Mutating a nanobody against Staphylococcus UPF0435 protein C273_08521

The target is the Staphylococcus UPF0435 protein C273_08521: MAKNIEDMIIDIRERLNLVNQGVLDPESFSEEDKSEIEEIHSFVSSKDNFTPSEMSAITEALGQLRK

The starting nanobody, numbered sequentially rather than by an antibody scheme: QVQLQESGGGLVQPGGSLRLSCAASGFSYRVLSFSWVRQAPGEGREWVSDISGIDGRPFYADSVKGRFTIARDNVKNTLYLLMDSLKSDDTAVYYCARTLPLSDDPSDIIVLHWGQGTQVTVSS

In silico complex, binder last:
């Protein structure tokens, strides 16, 4: 039950088993992006396995939300 | 909490036109996209069109290019698919979807959330 941005980003990193945490620093996101982060988090939480392409697409999308 | 509700489907004759609407809520226009995907009876789902969240660029499947137009009304939070010159092969359930590009191929998408679907039937 992740309700804030930082918790959702941390959960996404764990579920994607990401090695490079610098791309998804939980403190880099703003409240105006919370809605899209929630959408991505919900998708990531819905399945157990991700292809390399899926991991890259999710990471790139979150990277574009950063300031 | 994204909600997608399609409407505007119906029965039309070949050569006819329809406008599908997708009422969308609980989202923002940042990096995620919207797509239309259709499913004909007894077949798999077929990508129809995307509209990019970042720059609003439209993309179309070859089978519908020149006949269909995707549009977005940011004030009403509504996605449209304007369908002209309809053919019997266009008969399908049309889904509005919240999506993310998987590659440079616009048909290569991750679907984050599906709408309920609206039936389009093209029959003489």
């Amino acid at each position: 039950m992740a309700k804030n941005i930082e918790d959702m980003i941390i959960d996404i990193r764990e579920r994607l088993n990401l090695v490079n945490q610098g791309v998804l620093d939980p403190e880099s996101f703003s409240e105006e992006d919370k809605s899209e982060i929630e959408e991505i988090h919900s998708f990531v939480s819905s399945k157990d396995n991700f292809t390399p392409s899926e991991m890259s697409a999710i990471t790139e999308a979150l990277g574009q939300l950063r300031k | 909490q994204v909600q997608l509700q399609e409407s505007g489907g119906g029965l039309v004759q070949p050569g006819g036109s329809l406008r599908l609407s997708c009422a969308a809520s609980g989202f923002s226009y940042r990096v995620l996209s919207f797509s239309w995907v259709r499913q004909a009876p007894g077949e798999g789902r077929e990508w129809v069109s995307d509209i990019s969240g970042i720059d609003g660029r439209p993309f179309y499947a070859d089978s519908v290019k020149g006949r269909f137009t995707i549009a977005r009304d940011n004030v009403k939070n509504t996605l449209y698919l304007l369908m002209d010159s309809l053919k019997s092969d266009d008969t399908a359930v049309y889904y509005c979807a919240r999506t993310l590009p998987l590659s440079d191929d616009p048909s290569d998408i991750i679907v984050l959330h599906w709408g309920q679907g609206t039936q389009v039937t093209v029959s003489s």

All structures and binding outcomes here are computed predictions, and none comes from an experiment.

1. What happens when the binder takes S28D and R98Y, given that S28 only grazes the target while R98, in CDR3, forms salt bridges with target E36 and E39? The calculation strongly disfavors the pair, so the starting design remains the current lead. No reliable binding arrangement emerges. Removing a positive charge and adding a negative one near these glutamates is a likely cause, though the two effects cannot be separated.

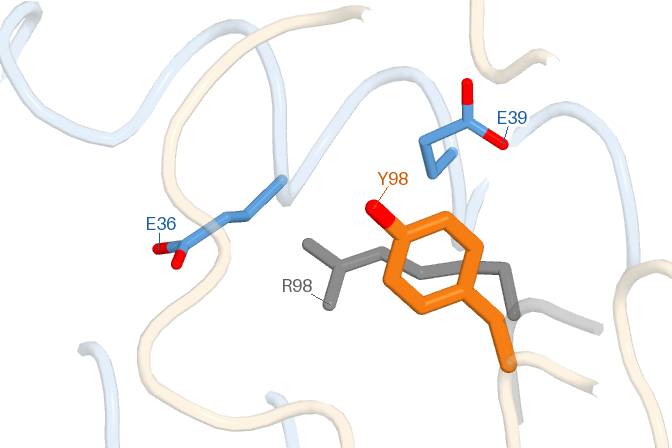
R98Y beside target E36 and E39, with the old side chain gray, the new one orange and target residues blue. The close-ups each come from a single predicted structure, whose polar contacts are dashed; the description keeps to bonds found in a majority of the models.

2. What about S28T alone, where the binder's serine brushes target S35, E36 and E39? Predicted binding is essentially unchanged, and the mutation is not kept. Threonine touches the same residues just as lightly, suggesting that its extra methyl group finds little to do.

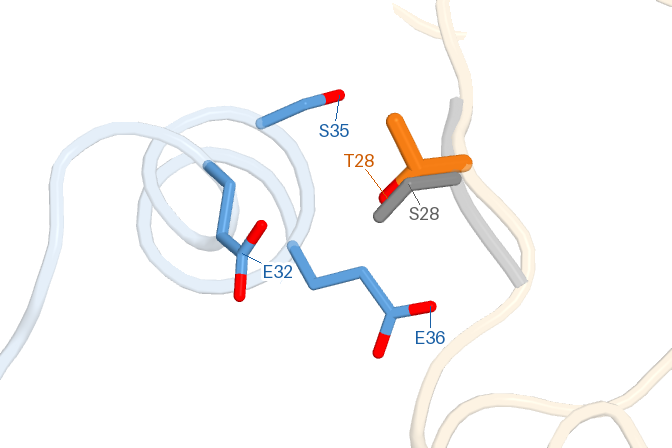
S28T near target E32, S35 and E36.

3. Binder R30 forms salt bridges with target E32 and D33 and contacts E36 and L65, while binder I110 rests against target F43 and E54. How do R30D and I110W fare? They are predicted to impair binding severely and are dropped. The binder cannot be placed with confidence, and charge repulsion, the bulk of tryptophan or both could be responsible.

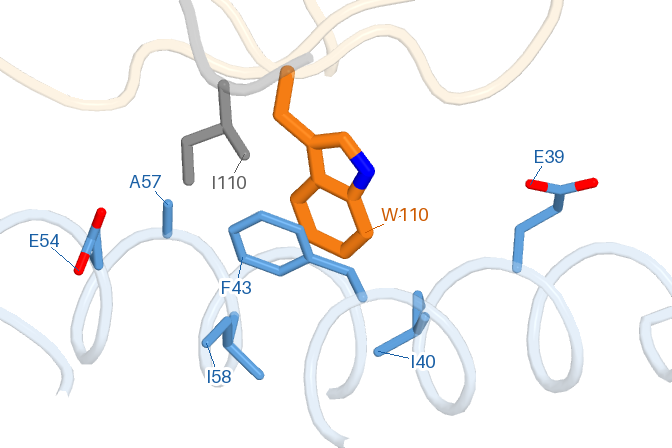
I110W among target F43, E54, A57 and I58.

4. What follows from V31H with I110N? Binder V31 lies against target A61, Q64 and L65 and makes a backbone hydrogen bond to E36, while binder I110 meets target F43 and E54. The pair is disfavored by the calculation and set aside. There is no dependable structure, but both mutations put more polar groups where nonpolar side chains were packed, which may explain the loss.

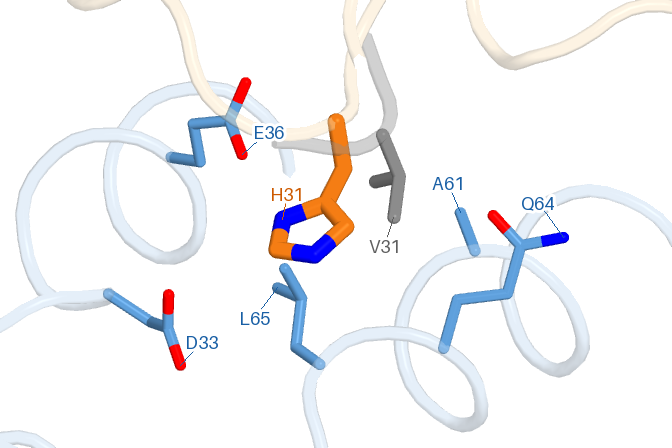
V31H with target E36, A61, Q64 and L65.

5. Binder L32 sits against target E36, E39 and I40, with a backbone hydrogen bond to E36, and binder I54 just reaches target Q64. What do L32S and I54Q do? The prediction hardly moves, so neither is retained. S32 keeps the backbone bond and adds another hydrogen bond to target E36, while Q54 has no lasting contact. The new bond may offset the loss of leucine's packing and of some contacts elsewhere.

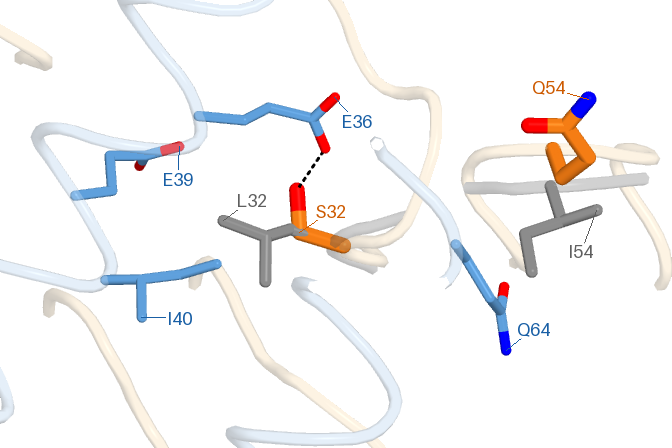
L32S and I54Q with target E36, E39, I40 and Q64.

6. How does CDR3 respond to L100M and P101W, when its leucine covers target A57, I58 and A61 and its proline skims A57? The calculation shows no real preference, and the current lead stands. Methionine still meets target A57 and I58, tryptophan stays marginal, and binder L112 loses touch with target E39 and I40. A flexible, nonpolar methionine seems an adequate substitute for leucine.

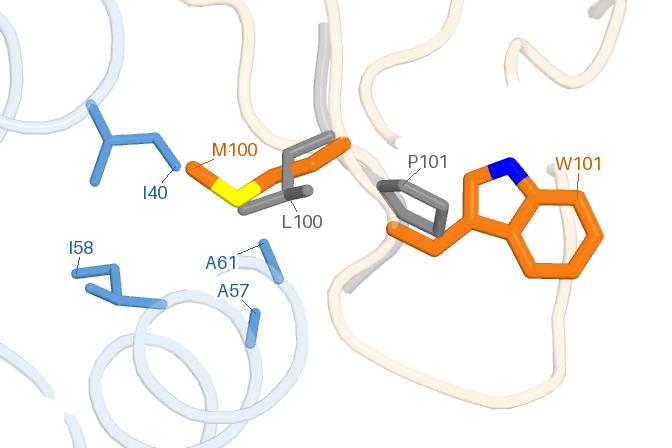
L100M and P101W near target A57, I58 and A61.

7. Does S103G matter, at a CDR3 serine with no persistent target contact? Predicted binding stays about level, and serine is retained. Glycine makes no steady contact either, so this side chain probably contributes little to the interface.

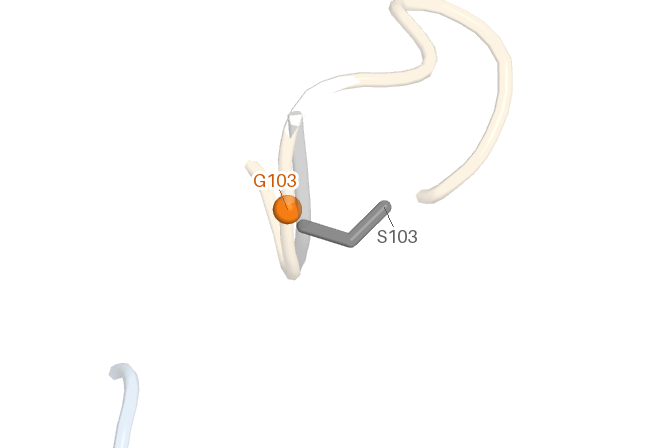
S103G, with no target residue near enough to draw.

8. What comes of Y29F, which removes the hydroxyl from a binder tyrosine in faint contact with target E36? The computed result is a tie, leaving the current lead in place. Phenylalanine is equally peripheral, so the hydroxyl appears dispensable. Binder G26 loses its hydrogen bond to target S35, and binder L112 some packing, without evident cost.

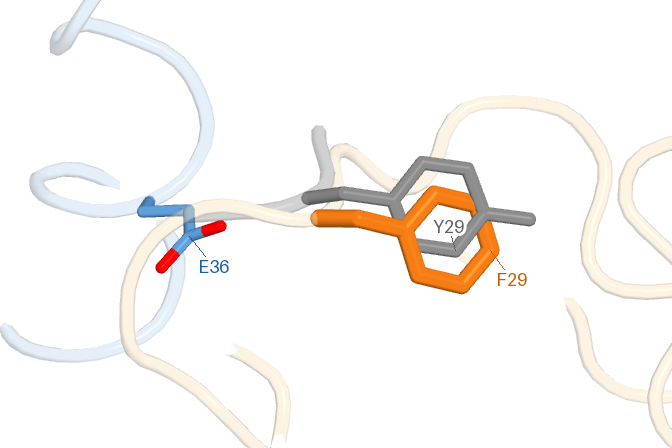
Y29F beside target E36.

9. Binder I110 leans on target F43 and E54, so what happens when I110L moves the branch point of its side chain? This mutation is predicted to improve binding, and the variant becomes the current lead. Leucine keeps both contacts and also reaches target I58, although binder L100 loses target A57. Branching farther from the backbone probably fits this largely nonpolar patch better.

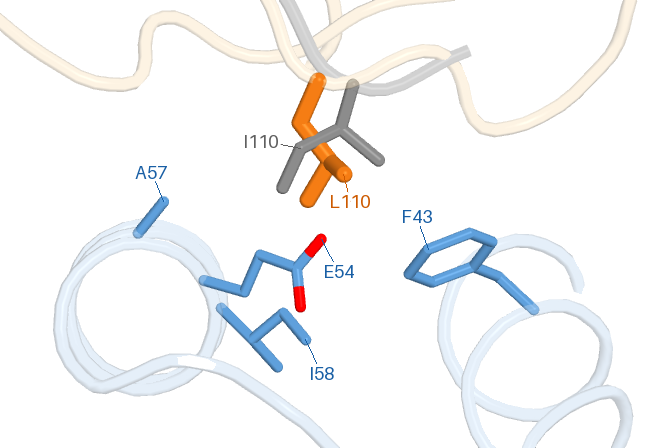
I110L among target F43, E54, A57 and I58.

10. What should we expect from R30E and I54T, with the binder's arginine paired to target E32 and D33 and its isoleucine grazing target Q64? Predicted binding is about the same, and neither mutation is adopted. E30 sits near the like charges of target D33 and E36, yet keeps the backbone bond to E36 and the packing against E36 and L65. T54 still grazes target Q64. The contacts do not explain why reversing the charge costs so little.

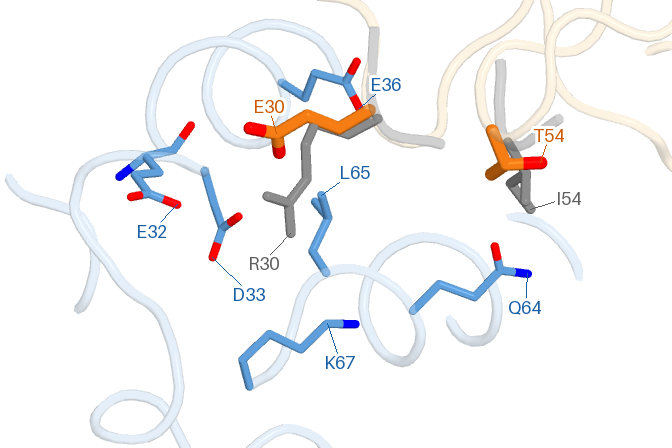
R30E and I54T with target E32, D33, E36, Q64 and L65.

11. Binder L32 contacts target E36, E39 and I40, and binder L110 contacts target F43, E54 and I58. Where do L32N and L110E take the design? The calculation heavily disfavors them, and both leucines stay. No trustworthy complex results. A glutamate would plausibly be ill suited beside target E54 and its nonpolar neighbors, though the asparagine may share the blame.

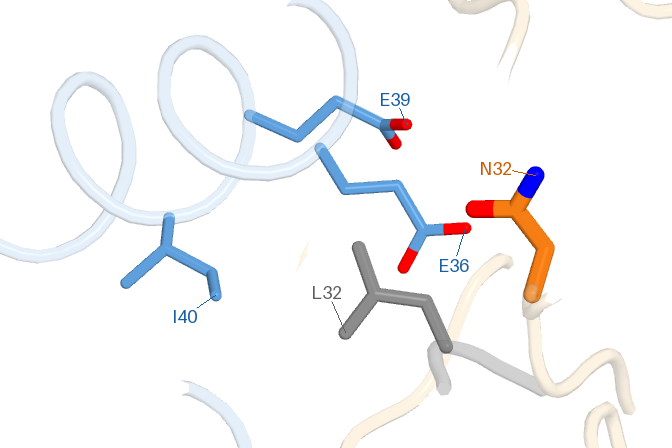
L32N, overlaid on the earlier design's pose, with target E36, E39 and I40.

12. What if CDR1 takes R30N and L32D, replacing the arginine that pairs with target E32 and D33 and the leucine that lies along E36, E39 and I40? A large loss of binding is predicted, and the pair is discarded. The binder's placement is uncertain, but making this loop more negative beside an acidic stretch of target may cause repulsion, perhaps especially at position 32.

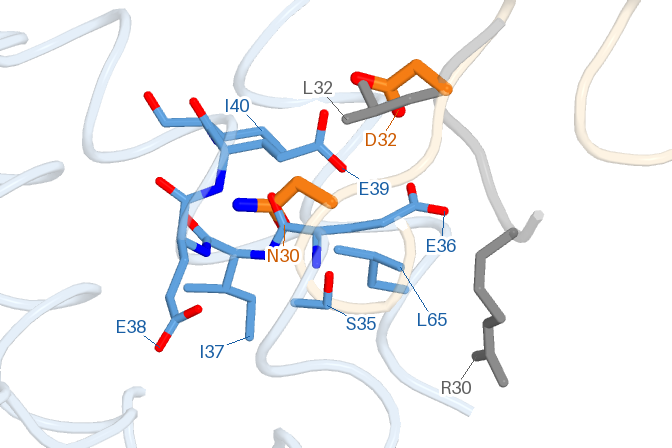
R30N and L32D, overlaid on the earlier design's pose, near target E36, E39, I40 and L65.

13. How do L100V and L110Y work together, shrinking the binder residue on target I58 and A61 while enlarging the one on F43, E54 and I58? They are sharply disfavored by the calculation and go no further. With no credible arrangement to inspect, we can only suppose that valine reaches too little of the helix, that tyrosine fits its site poorly, or both.

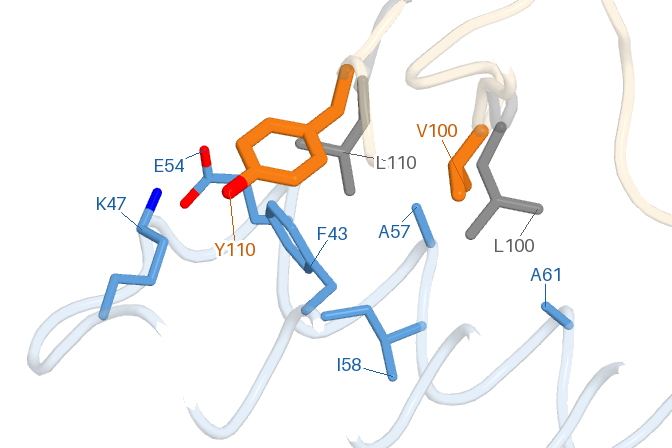
L110Y and L100V, overlaid on the earlier design's pose, with target F43, E54, I58 and A61.

14. What is the effect of L32V with S33N, where binder L32 touches target E36, E39 and I40 and binder S33 has no stable partner? The calculation strongly favors the pair, which joins L110 in the current lead. V32 keeps its backbone bond and packing with target E36 alone, and N33 makes no steady contact. Elsewhere, binder R30 gains a hydrogen bond to the backbone of target Q64, binder I54 settles against Q64, and binder L100 regains target A57, while binder L112 leaves target I40. The loops may be seating differently, but neither mutation can be credited alone.

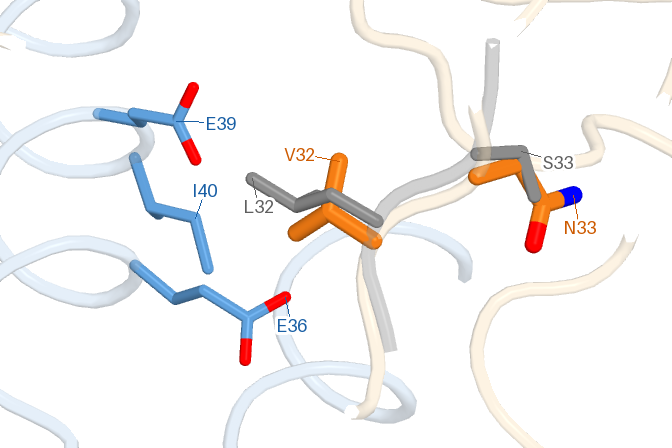
L32V and S33N near target E36, E39 and I40.

15. Binder R30 now forms a salt bridge with target D33 and hydrogen bonds to the backbone of Q64 and L65. What does R30V change? It is predicted to impair binding, so arginine stays. Valine keeps the backbone bond to target E36 and rests on E36 and L65, but the arginine's other polar links vanish, along with some packing elsewhere on target E39 and Q64. Those links probably matter in this lead, although an earlier one tolerated glutamate here.

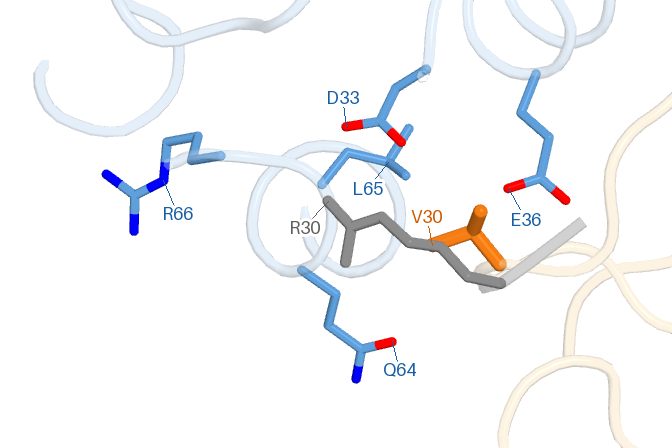
R30V with target D33, E36, Q64 and L65.

16. What do F27R and L100F bring, when binder F27 bonds through its backbone to target S35 and binder L100 lies on target A57, I58 and A61? Predicted binding falls steeply, and the current lead is unchanged. R27 preserves the backbone bond. F100 keeps leucine's partners and adds target I40, which binder V32 also reaches, but binder L110 loses target I58. The ring may crowd L110 aside, or removing F27 may unsettle CDR1.

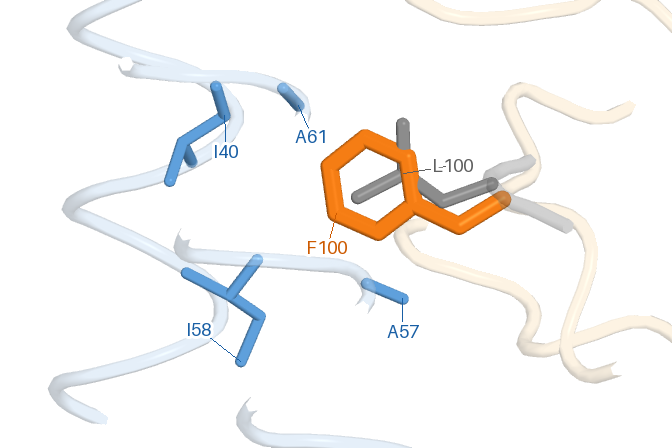
L100F among target I40, A57, I58 and A61.

17. How about V32N and L110G, at the binder residues that meet target E36 and the patch of F43, E54 and I58, respectively? The combination is predicted to impair binding greatly and is rejected. No well-defined complex is found. Glycine leaves no side chain to cover the patch, a likely cost, though the asparagine's share is unknown.

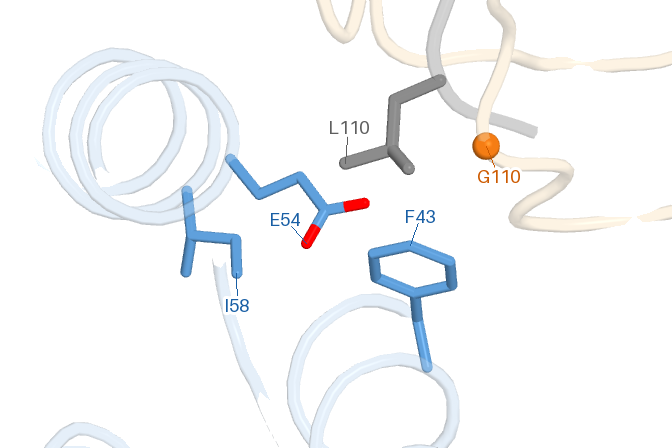
L110G beside target F43, E54 and I58.

18. Binder V31 nestles against target A61, Q64 and L65, and binder L100 against A57, I58 and A61 of the same helix. What results from V31Q with L100F? The calculation disfavors this trial by a wide margin, and neither mutation is kept. The binding geometry is unresolved, but two larger side chains may be too much for a close approach to this helix.

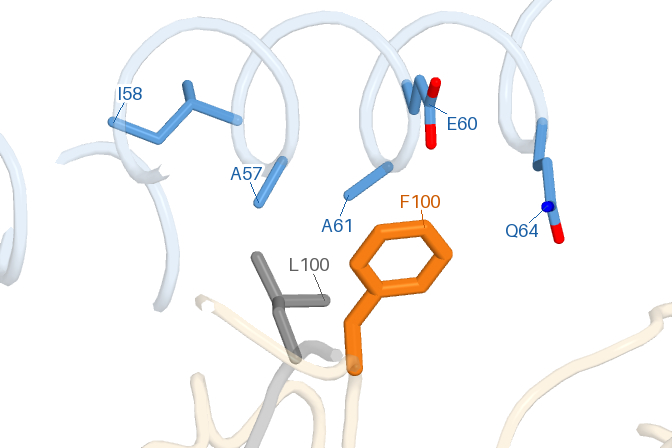
L100F near target A57, I58, A61 and Q64.

19. What happens with L102N and L110Y, given that binder L102 rests on target S53 and E54 and binder L110 on target F43, E54 and I58? The pair is predicted to impair binding, so the leucines remain. Both new residues form hydrogen bonds to target S53. Y110 also bonds to the backbone of target E54 and lies against S53, E54 and A57, leaving F43 and I58. The added bonds, and some packing gained elsewhere, apparently fail to repay the lost nonpolar contact.

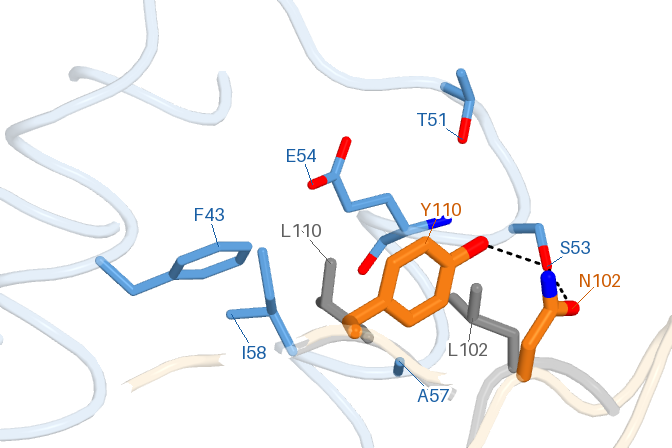
L110Y and L102N with target F43, S53, E54, A57 and I58.

The best design overall comes from trial 14 and carries L32V, S33N and I110L. The calculation favors it strongly over the start, and its interface is modelled with confidence.

Its sequence is: QVQLQESGGGLVQPGGSLRLSCAASGFSYRVVNFSWVRQAPGEGREWVSDISGIDGRPFYADSVKGRFTIARDNVKNTLYLLMDSLKSDDTAVYYCARTLPLSDDPSDILVLHWGQGTQVTVSS

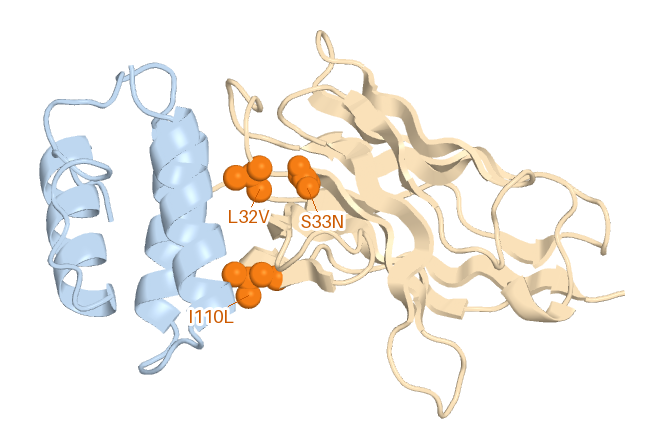
The whole final complex, with the target pale blue, the binder pale orange and side chains that differ from the start as orange spheres.

What, then, does this target want from a binder? On its nonpolar helical surface, the predictions favor medium-sized aliphatic side chains: binder L110 against target F43 and I58, L100 against target A57, I58 and A61, and V31 against target A61 and L65, with binder L102 and L112 alongside. Leucine at 110 is the only improvement traced to a single mutation.

Along the target's acidic stretch, the predictions favor keeping binder R98 paired with target E36 and E39, and R30 reaching target D33 and the backbone of Q64 and L65. Binder residues 30 to 32 hold target E36 through backbone hydrogen bonds, with V32 and N33 preferred as a pair.

The predictions argue against aromatic rings at binder positions 100 and 110, polar residues or glycine at 110, larger polar residues at 31, and aspartate or asparagine at 32, though all of these warnings rest on paired mutations. Small changes at the peripheral positions 28, 29 and 103 offer no computed gain, and extra contacts do not by themselves improve predicted binding.